Researcher: The target is a DUF86 domain-containing protein from the Terrabacteria group.

Target sequence: MTSPETSPRLASIFDDIDDAADAGAELIGRGREAWDDDRLLRLAGEAVIGRIADAANRLPDSVKEVIPDVPWDDIRGIRILVDHIYHRIDYDELRETLDTDVPHLRERLRAWRSR

Starting minibinder: DIEAIKKVLDSFDEEDIEKLSSSEVVRRLTLLFAFIDYAKYAKKRSEYGGDDGGGDDLDELIEKLEDKAERYLSAFREYRREYRRRRRREERRR

Folding the sequences together gives this model.
Amino acid sequence: MTSPETSPRLASIFDDIDDAADAGAELIGRGREAWDDDRLLRLAGEAVIGRIADAANRLPDSVKEVIPDVPWDDIRGIRILVDHIYHRIDYDELRETLDTDVPHLRERLRAWRSR
Amino acid sequence: DIEAIKKVLDSFDEEDIEKLSSSEVVRRLTLLFAFIDYAKYAKKRSEYGGDDGGGDDLDELIEKLEDKAERYLSAFREYRREYRRRRRREERRR
Repeated sequence: MTSPETSPRLASIFDDIDDAADAGAELIGRGREAWDDDRLLRLAGEAVIGRIADAANRLPDSVKEVIPDVPWDDIRGIRILVDHIYHRIDYDELRETLDTDVPHLRERLRAWRSR
Repeated sequence: DIEAIKKVLDSFDEEDIEKLSSSEVVRRLTLLFAFIDYAKYAKKRSEYGGDDGGGDDLDELIEKLEDKAERYLSAFREYRREYRRRRRREERRR
């Protein structure tokens, strides 16, 4: 009988977010100059944000309710940052999201998982 | 449909944008983008179908939708800046 605290589907969602956060950290680690000069890095950043948004939207509300210091409503909306159809993408904002918001999300999820 | 979009758009004026929760700002922004996409598609179809009267009305609606979307996008960005400021304050206390 599986523990109600650990689900293969839930673990997979957390792993997807963690893997995407690793990619984001690598992009940021290449530096601001590389980000500004290399459109392929910026496109990769868009993909990372999309993966995190999609994975976070798969999390059950019951899980989101017990991690209240994560801004789940803002996370649901980060897909807006990379929506080419409706507005110009703000790559300074995207970089800030990858540099600070994504690591914070990863930290909160890892802390919750270790409990 | 276009009339439903106009009704929803009118309902957005009932409350100051600065008093909305981040969740409501995101919800409204998502709807506005979907409405813009639909209205632009409807305009494109009317131009190919030769319906000149509908095109002018849709231009005005698209402009109103785009103007409102820009205001909500600005509010969304401000919410994100405030969240980051609050987070940094909490980290300093720890």

All structures and binding effects here are computed predictions rather than measurements.

In binder helix 3, Arg80 and Arg84 both form salt bridges with target Glu93 and Asp101, and Arg80 also with target Asp74. Does R80K with R84Y leave predicted binding better or worse?

Modeller: Far worse, so the starting design stays. No reliable bound arrangement emerges. This acidic patch probably needs one or both arginines, whose broad, charged tips can bridge neighbouring carboxylates.

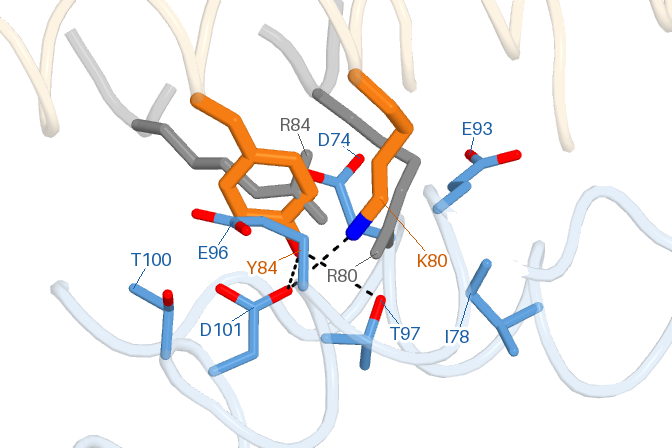
R80K and R84Y near target Asp74, Glu93 and Asp101, with old side chains gray, new ones orange and target residues blue. Throughout, dashed lines are the polar contacts of just the one model drawn; only those that persist from model to model count as bonds in the text.

Researcher: In binder helix 2, Leu29 rests on target Ile80 and Ala34 grazes target Tyr86. How would L29M with A34E change engagement?

Modeller: It strengthens predicted engagement, making this the best design so far. Met29 keeps the Ile80 contact, Glu34 has no steady partner, and binder Phe76 shifts from target Ile80 to Asp74 and Leu81. Flexible methionine may help the helices settle, though neither mutation is tested alone.

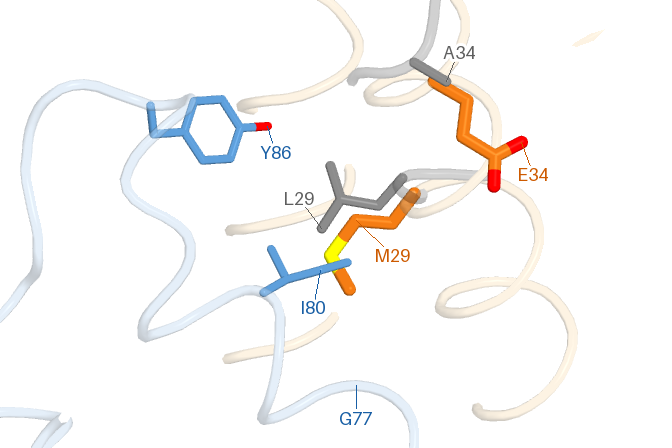
L29M and A34E with target Gly77, Ile80 and Tyr86.

Researcher: Binder Arg27, in helix 2, has no stable contact, and Arg77, in helix 3, now only brushes target Asp90. Is R27D with R77Y a gain-of-affinity pair?

Modeller: Yes, predicted affinity improves, and both carry forward. Asp27 forms a salt bridge with target Arg76, while Tyr77 lies against target Leu81 and Glu93. The complementary charge, the added packing or both could be responsible.

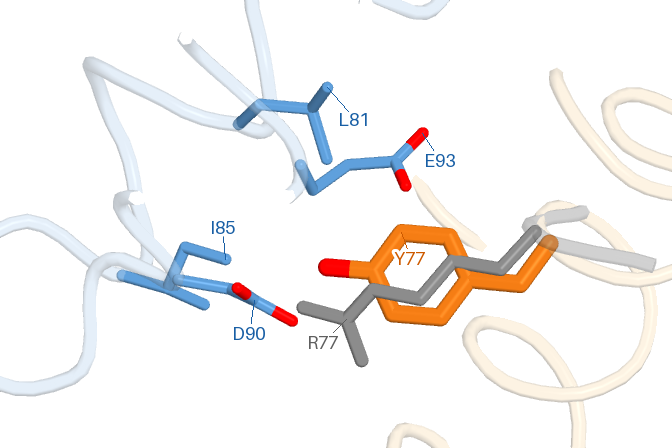
R77Y with target Leu81, Asp90 and Glu93.

Researcher: Binder Phe33, in helix 2, touches target Ile80, and Phe76, in helix 3, covers target Asp74, Gly77 and Leu81. In what direction, if any, would F33I with F76L move binding?

Modeller: Downward in the prediction, so neither is kept. Ile33 still reaches Ile80, but Leu76 only skims Gly77. A large ring probably fills the space over that glycine better.

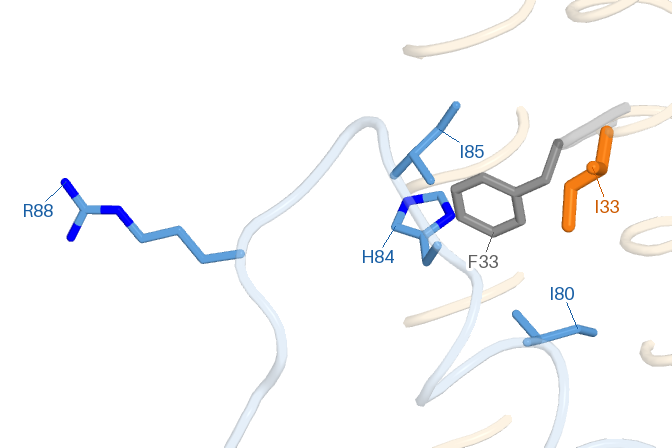
F33I with target Ile80, His84 and Ile85.

Researcher: With binder Phe33 back on target Ile80 and Arg80 in the acidic patch, judge F33Y with R80P: does binding drop?

Modeller: Yes, predicted binding drops sharply, and the mutant is discarded. Tyr33 meets target Ile85, while Pro80 merely touches target Asp74. Proline cannot form salt bridges and may also distort helix 3.

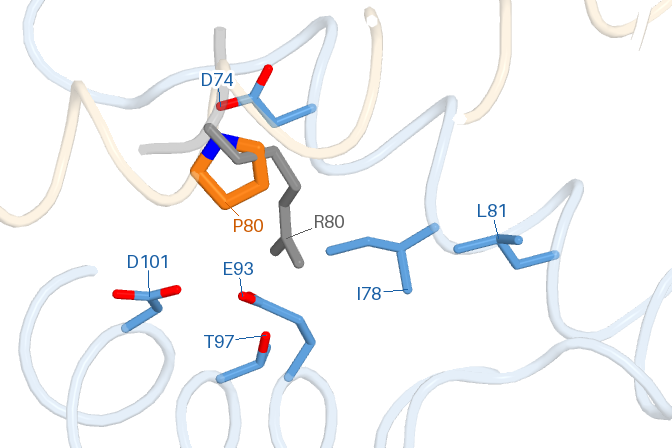
R80P with target Asp74, Glu93 and Asp101.

Researcher: Binder Thr30, in helix 2, lacks a steady partner, and Tyr83, in helix 3, sits on target Pro71. Is T30D with Y83I expected to keep, gain or lose binding?

Modeller: It is expected to gain, and becomes the best design so far. Asp30 touches target Ile80, Ile83 fits against target Pro71 and Asp74, and binder Phe33 adds target Leu81 and His87. Closer packing may explain the gain, but the credit cannot be divided.

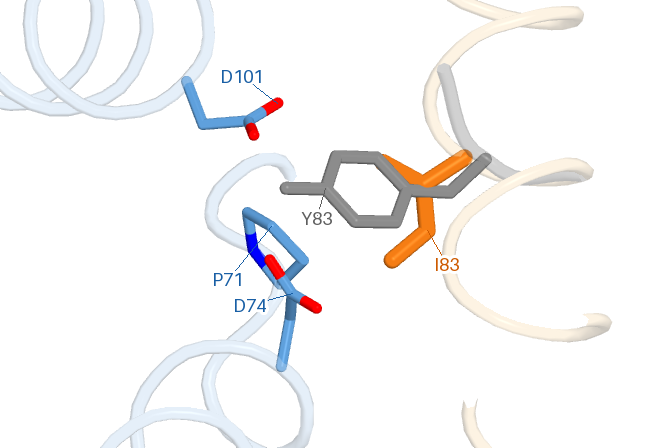
Y83I with target Pro71, Asp74 and Asp101.

Researcher: Glu3 and Asp10, in binder helix 1, make no lasting target contact. Does E3P with D10A leave binding better or worse?

Modeller: Neither; predicted binding is about equal, and they are not adopted. The new residues find no partner either, suggesting these positions lie outside the interface.

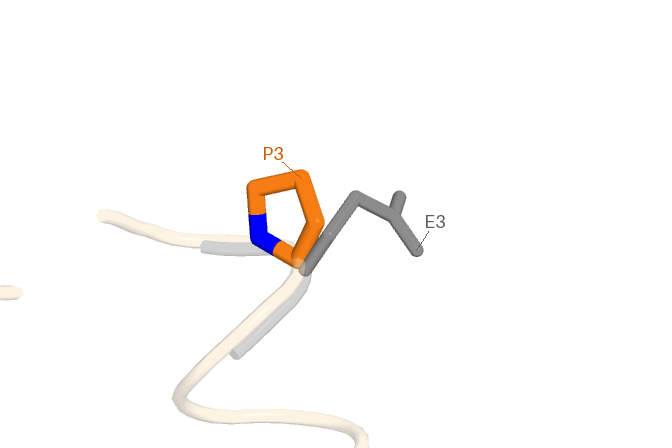
E3P, with no target residue close enough to draw.

Researcher: Binder Ile36, in helix 2, touches target Tyr86. Arg87, in helix 3, pairs with target Asp101 and leans on His104. How would I36R with R87D change engagement?

Modeller: It greatly weakens predicted engagement and is rejected. The binder cannot be placed with confidence. Asp87 would plausibly repel target Asp101, though losing the hydrophobic Ile36 may matter too.

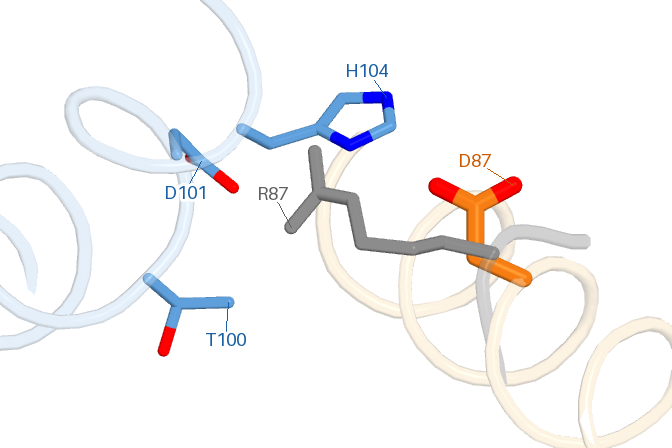
R87D with target Thr100, Asp101 and His104.

Researcher: Ser23, in binder helix 2, hydrogen-bonds to target Asp73 and Arg76, while Ile36 meets target Tyr86. Is S23F with I36Q a gain-of-affinity pair?

Modeller: No, predicted affinity falls steeply, so neither stays. Phe23 touches Asp73 without the hydrogen bonds, Gln36 loses Tyr86, and binder Ser22, Val26 and Phe33 shed contacts. A bulky ring may not fit where serine sat closely.

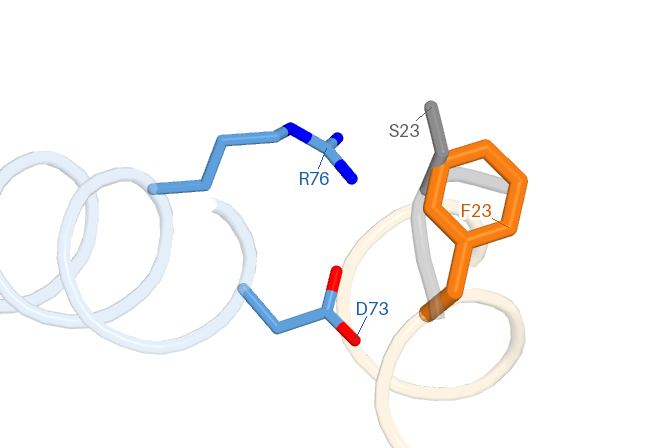
S23F with target Asp73 and Arg76.

Researcher: In binder helix 3, Tyr79 lies on target Asp73 and Asp74, and Arg84 bridges target Glu93 and Asp101. Which way, if any, would Y79I with R84K move binding?

Modeller: Far downward in the prediction, and both are dropped. Ile79 has no steady contact, and Lys84 pairs with target Glu93 and Glu96, leaving Asp101. Lysine seems to preserve the charge without the geometry, though the missing ring could also contribute.

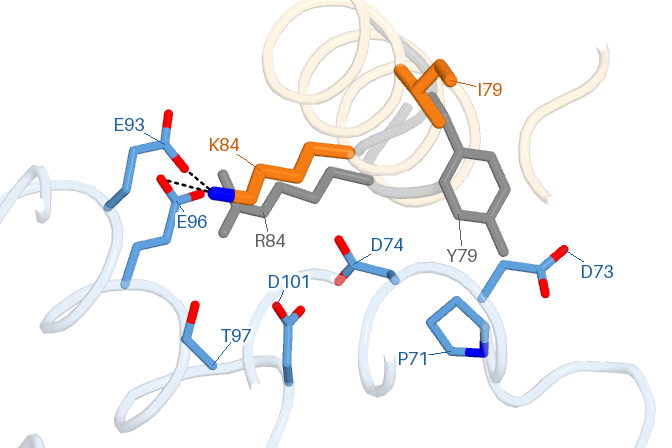
R84K and Y79I with target Asp73, Asp74, Glu93, Glu96 and Asp101.

Researcher: Binder Arg80 holds the acidic patch, while Arg94, in a loop, sits near the like-charged target Arg108. Judge R80P with R94H: does binding drop?

Modeller: Yes, predicted binding drops heavily, and the mutant is set aside. There is no dependable complex to inspect. Any relief of repulsion is probably overwhelmed by proline replacing Arg80.

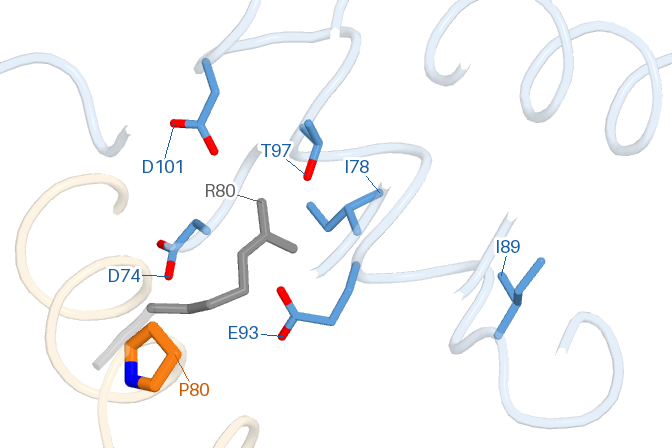
R80P with target Asp74, Ile78, Glu93 and Asp101.

Researcher: Besides its salt bridges, binder Arg80 contacts target Ile78 and Thr97, and Ile36 rests on target Tyr86. Should I36V with R80L keep, gain or lose binding?

Modeller: It is predicted to lose a great deal, and is not kept. Val36 falls short of Tyr86, and Leu80 touches only target Asp74. Leucine suits helices, so the trouble with replacing Arg80 probably extends beyond backbone distortion to its lost polar contacts.

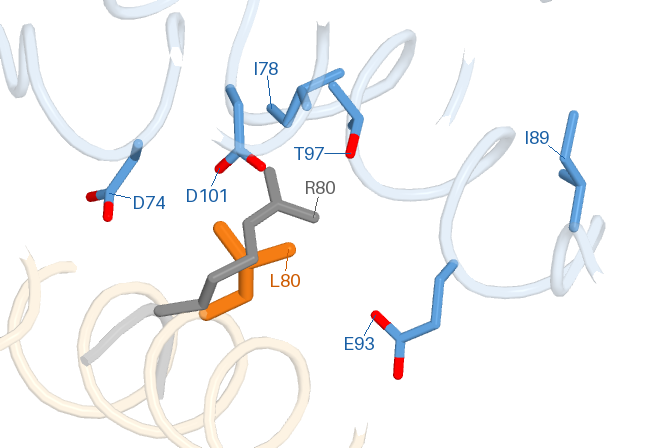
R80L with target Asp74, Glu93, Thr97 and Asp101.

Researcher: Binder Glu34 grazes target His84, and Arg88, in binder helix 3, has no regular partner. Does E34R with R88W leave binding better or worse?

Modeller: Neither; computed binding is similar, so the best design so far stands. Arg34 also just brushes His84, and Trp88 gains no stable contact. Both positions appear peripheral.

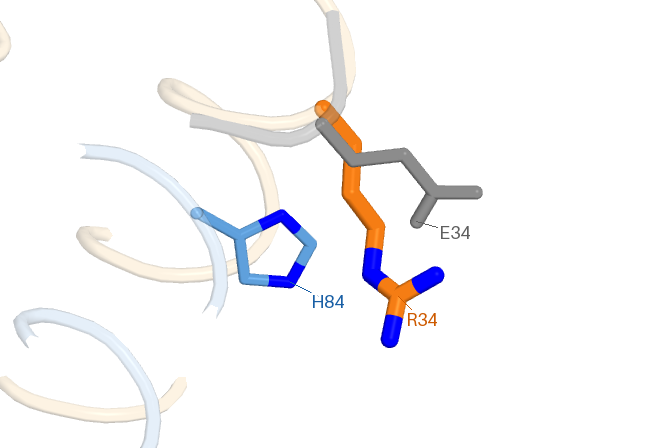
E34R with target His84.

Researcher: Binder Tyr79 covers target Asp73 and Asp74, beside Arg80 in the acidic patch. How would Y79F with R80K change engagement?

Modeller: It weakens predicted engagement, so neither is retained. Phe79 loses its hold, hinting that the hydroxyl matters. Lys80 keeps salt bridges to target Asp74 and Asp101 and a hydrogen bond to Thr97, but misses Glu93, so it seems only a partial substitute.

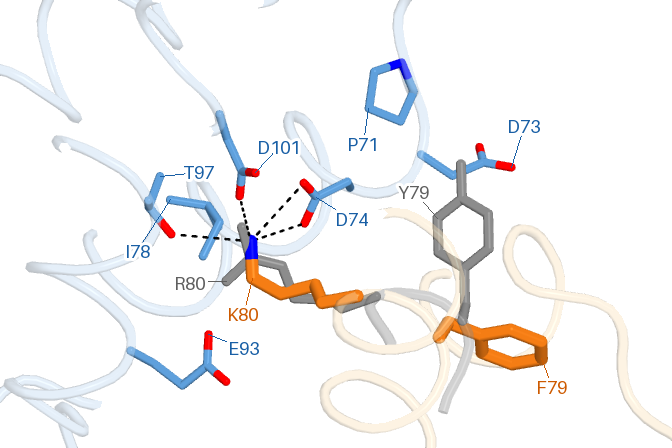
R80K and Y79F with target Asp73, Asp74, Glu93 and Asp101.

Researcher: Binder Asp30 touches target Ile80, and binder Arg94 remains near target Arg108. Is D30H with R94W a gain-of-affinity pair?

Modeller: No, predicted affinity is about unchanged, and the pair is left out. His30 still meets Ile80, while Trp94 has no lasting contact. The like charges at the binder's tail apparently cost little.

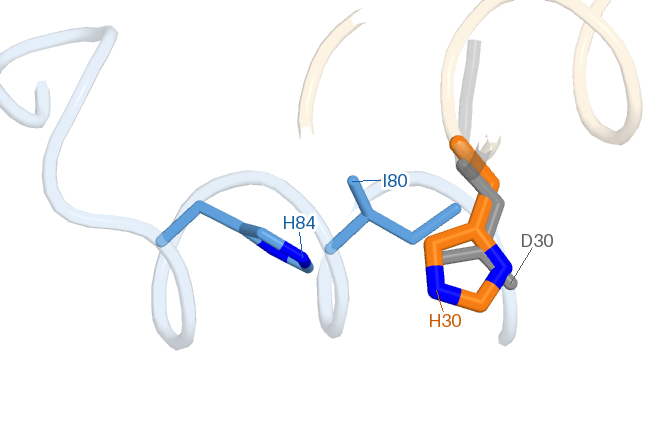
D30H with target Ile80 and His84.

Researcher: Starting again from binder Asp30 on target Ile80 and Ile36 on target Tyr86, in what direction, if any, would D30F with I36M move binding?

Modeller: Downward, as modelled, so both are discarded. Phe30 spreads over target Arg76, Arg79 and Ile80, but Met36 loses Tyr86, and binder Phe33 leaves target Leu81 and His84. The new packing may come at its neighbours' expense.

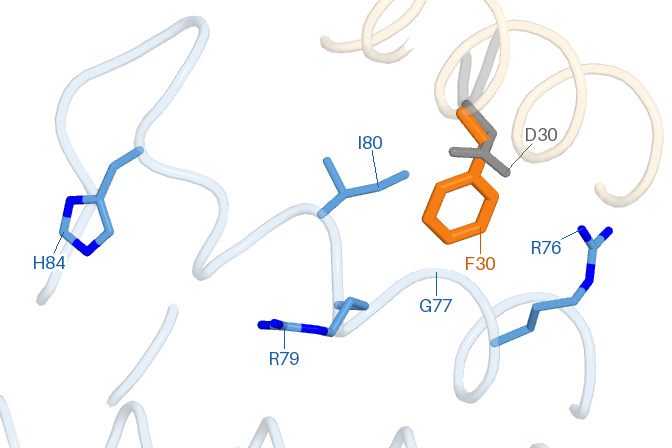
D30F with target Arg76, Arg79 and Ile80.

Researcher: In binder helix 3, Glu66 touches target Tyr86, and Phe76 nestles among target Asp74, Gly77, Ile78 and Leu81. Judge E66I with F76Y: does binding drop?

Modeller: Yes, predicted binding drops a long way, and the mutant is rejected. Ile66 loses contact, while Tyr76 hydrogen-bonds to the backbone of target Asp73 and lies on Gly77 and Ile80. The binder shifts, and its Ser22 and Ser23 lose hydrogen bonds to Asp73. Accommodating the new hydroxyl may pull the interface out of register.

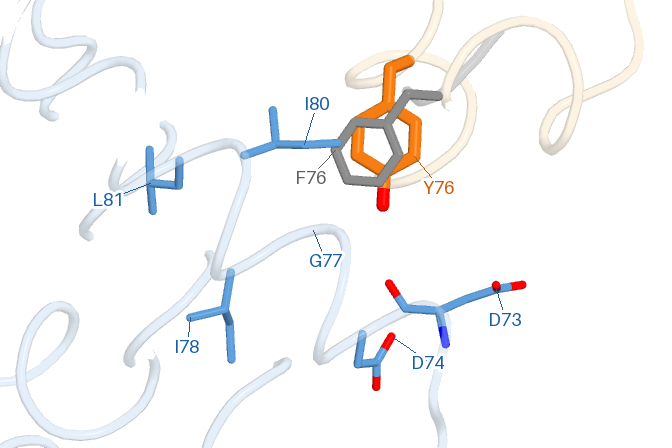
F76Y with target Asp73, Gly77, Ile80 and Leu81.

Researcher: Which design is best overall?

Modeller: The one carrying R27D, L29M, T30D, A34E, R77Y and Y83I. It is predicted to bind far better than the start, with a confidently modelled interface.

Final sequence: DIEAIKKVLDSFDEEDIEKLSSSEVVDRMDLLFEFIDYAKYAKKRSEYGGDDGGGDDLDELIEKLEDKAERYLSAFYEYRREIRRRRRREERRR

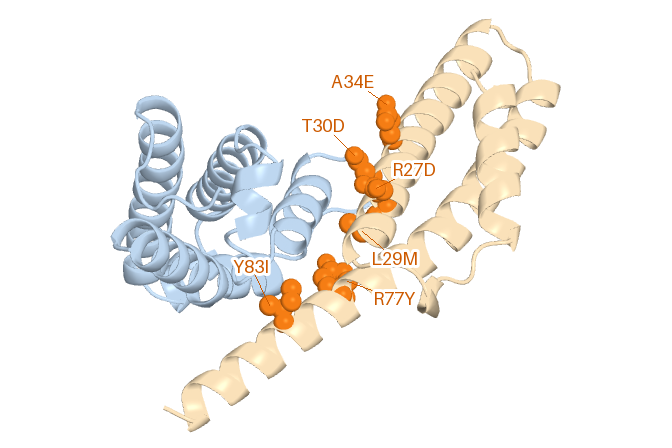
The final complex, with the target pale blue, the binder pale orange and side chains that differ from the start as orange spheres.

Researcher: What does this target want from a binder?

Modeller: The predictions favor arginines at binder positions 80, 84 and 87, facing the target's acidic patch of Asp74, Glu93 and Asp101. Alongside them, they favor Phe76 over target Gly77 and Leu81, tyrosines at 77 and 79, and hydrophobic Ile83 against target Pro71.

On binder helix 2, they favor small, polar Ser23 and acidic Asp27 near target Arg76, hydrophobic Met29 and Phe33 on target Ile80, and Ile36 on target Tyr86. Position 30 accepts aspartate or histidine, and position 34 either charge.

The mutations came in pairs, so individual roles remain inferences. Still, the predictions argue against replacing the central arginines, even with lysine, adding bulk at 23, changing Ile36, or swapping Phe76 for a smaller or hydroxyl-bearing side chain.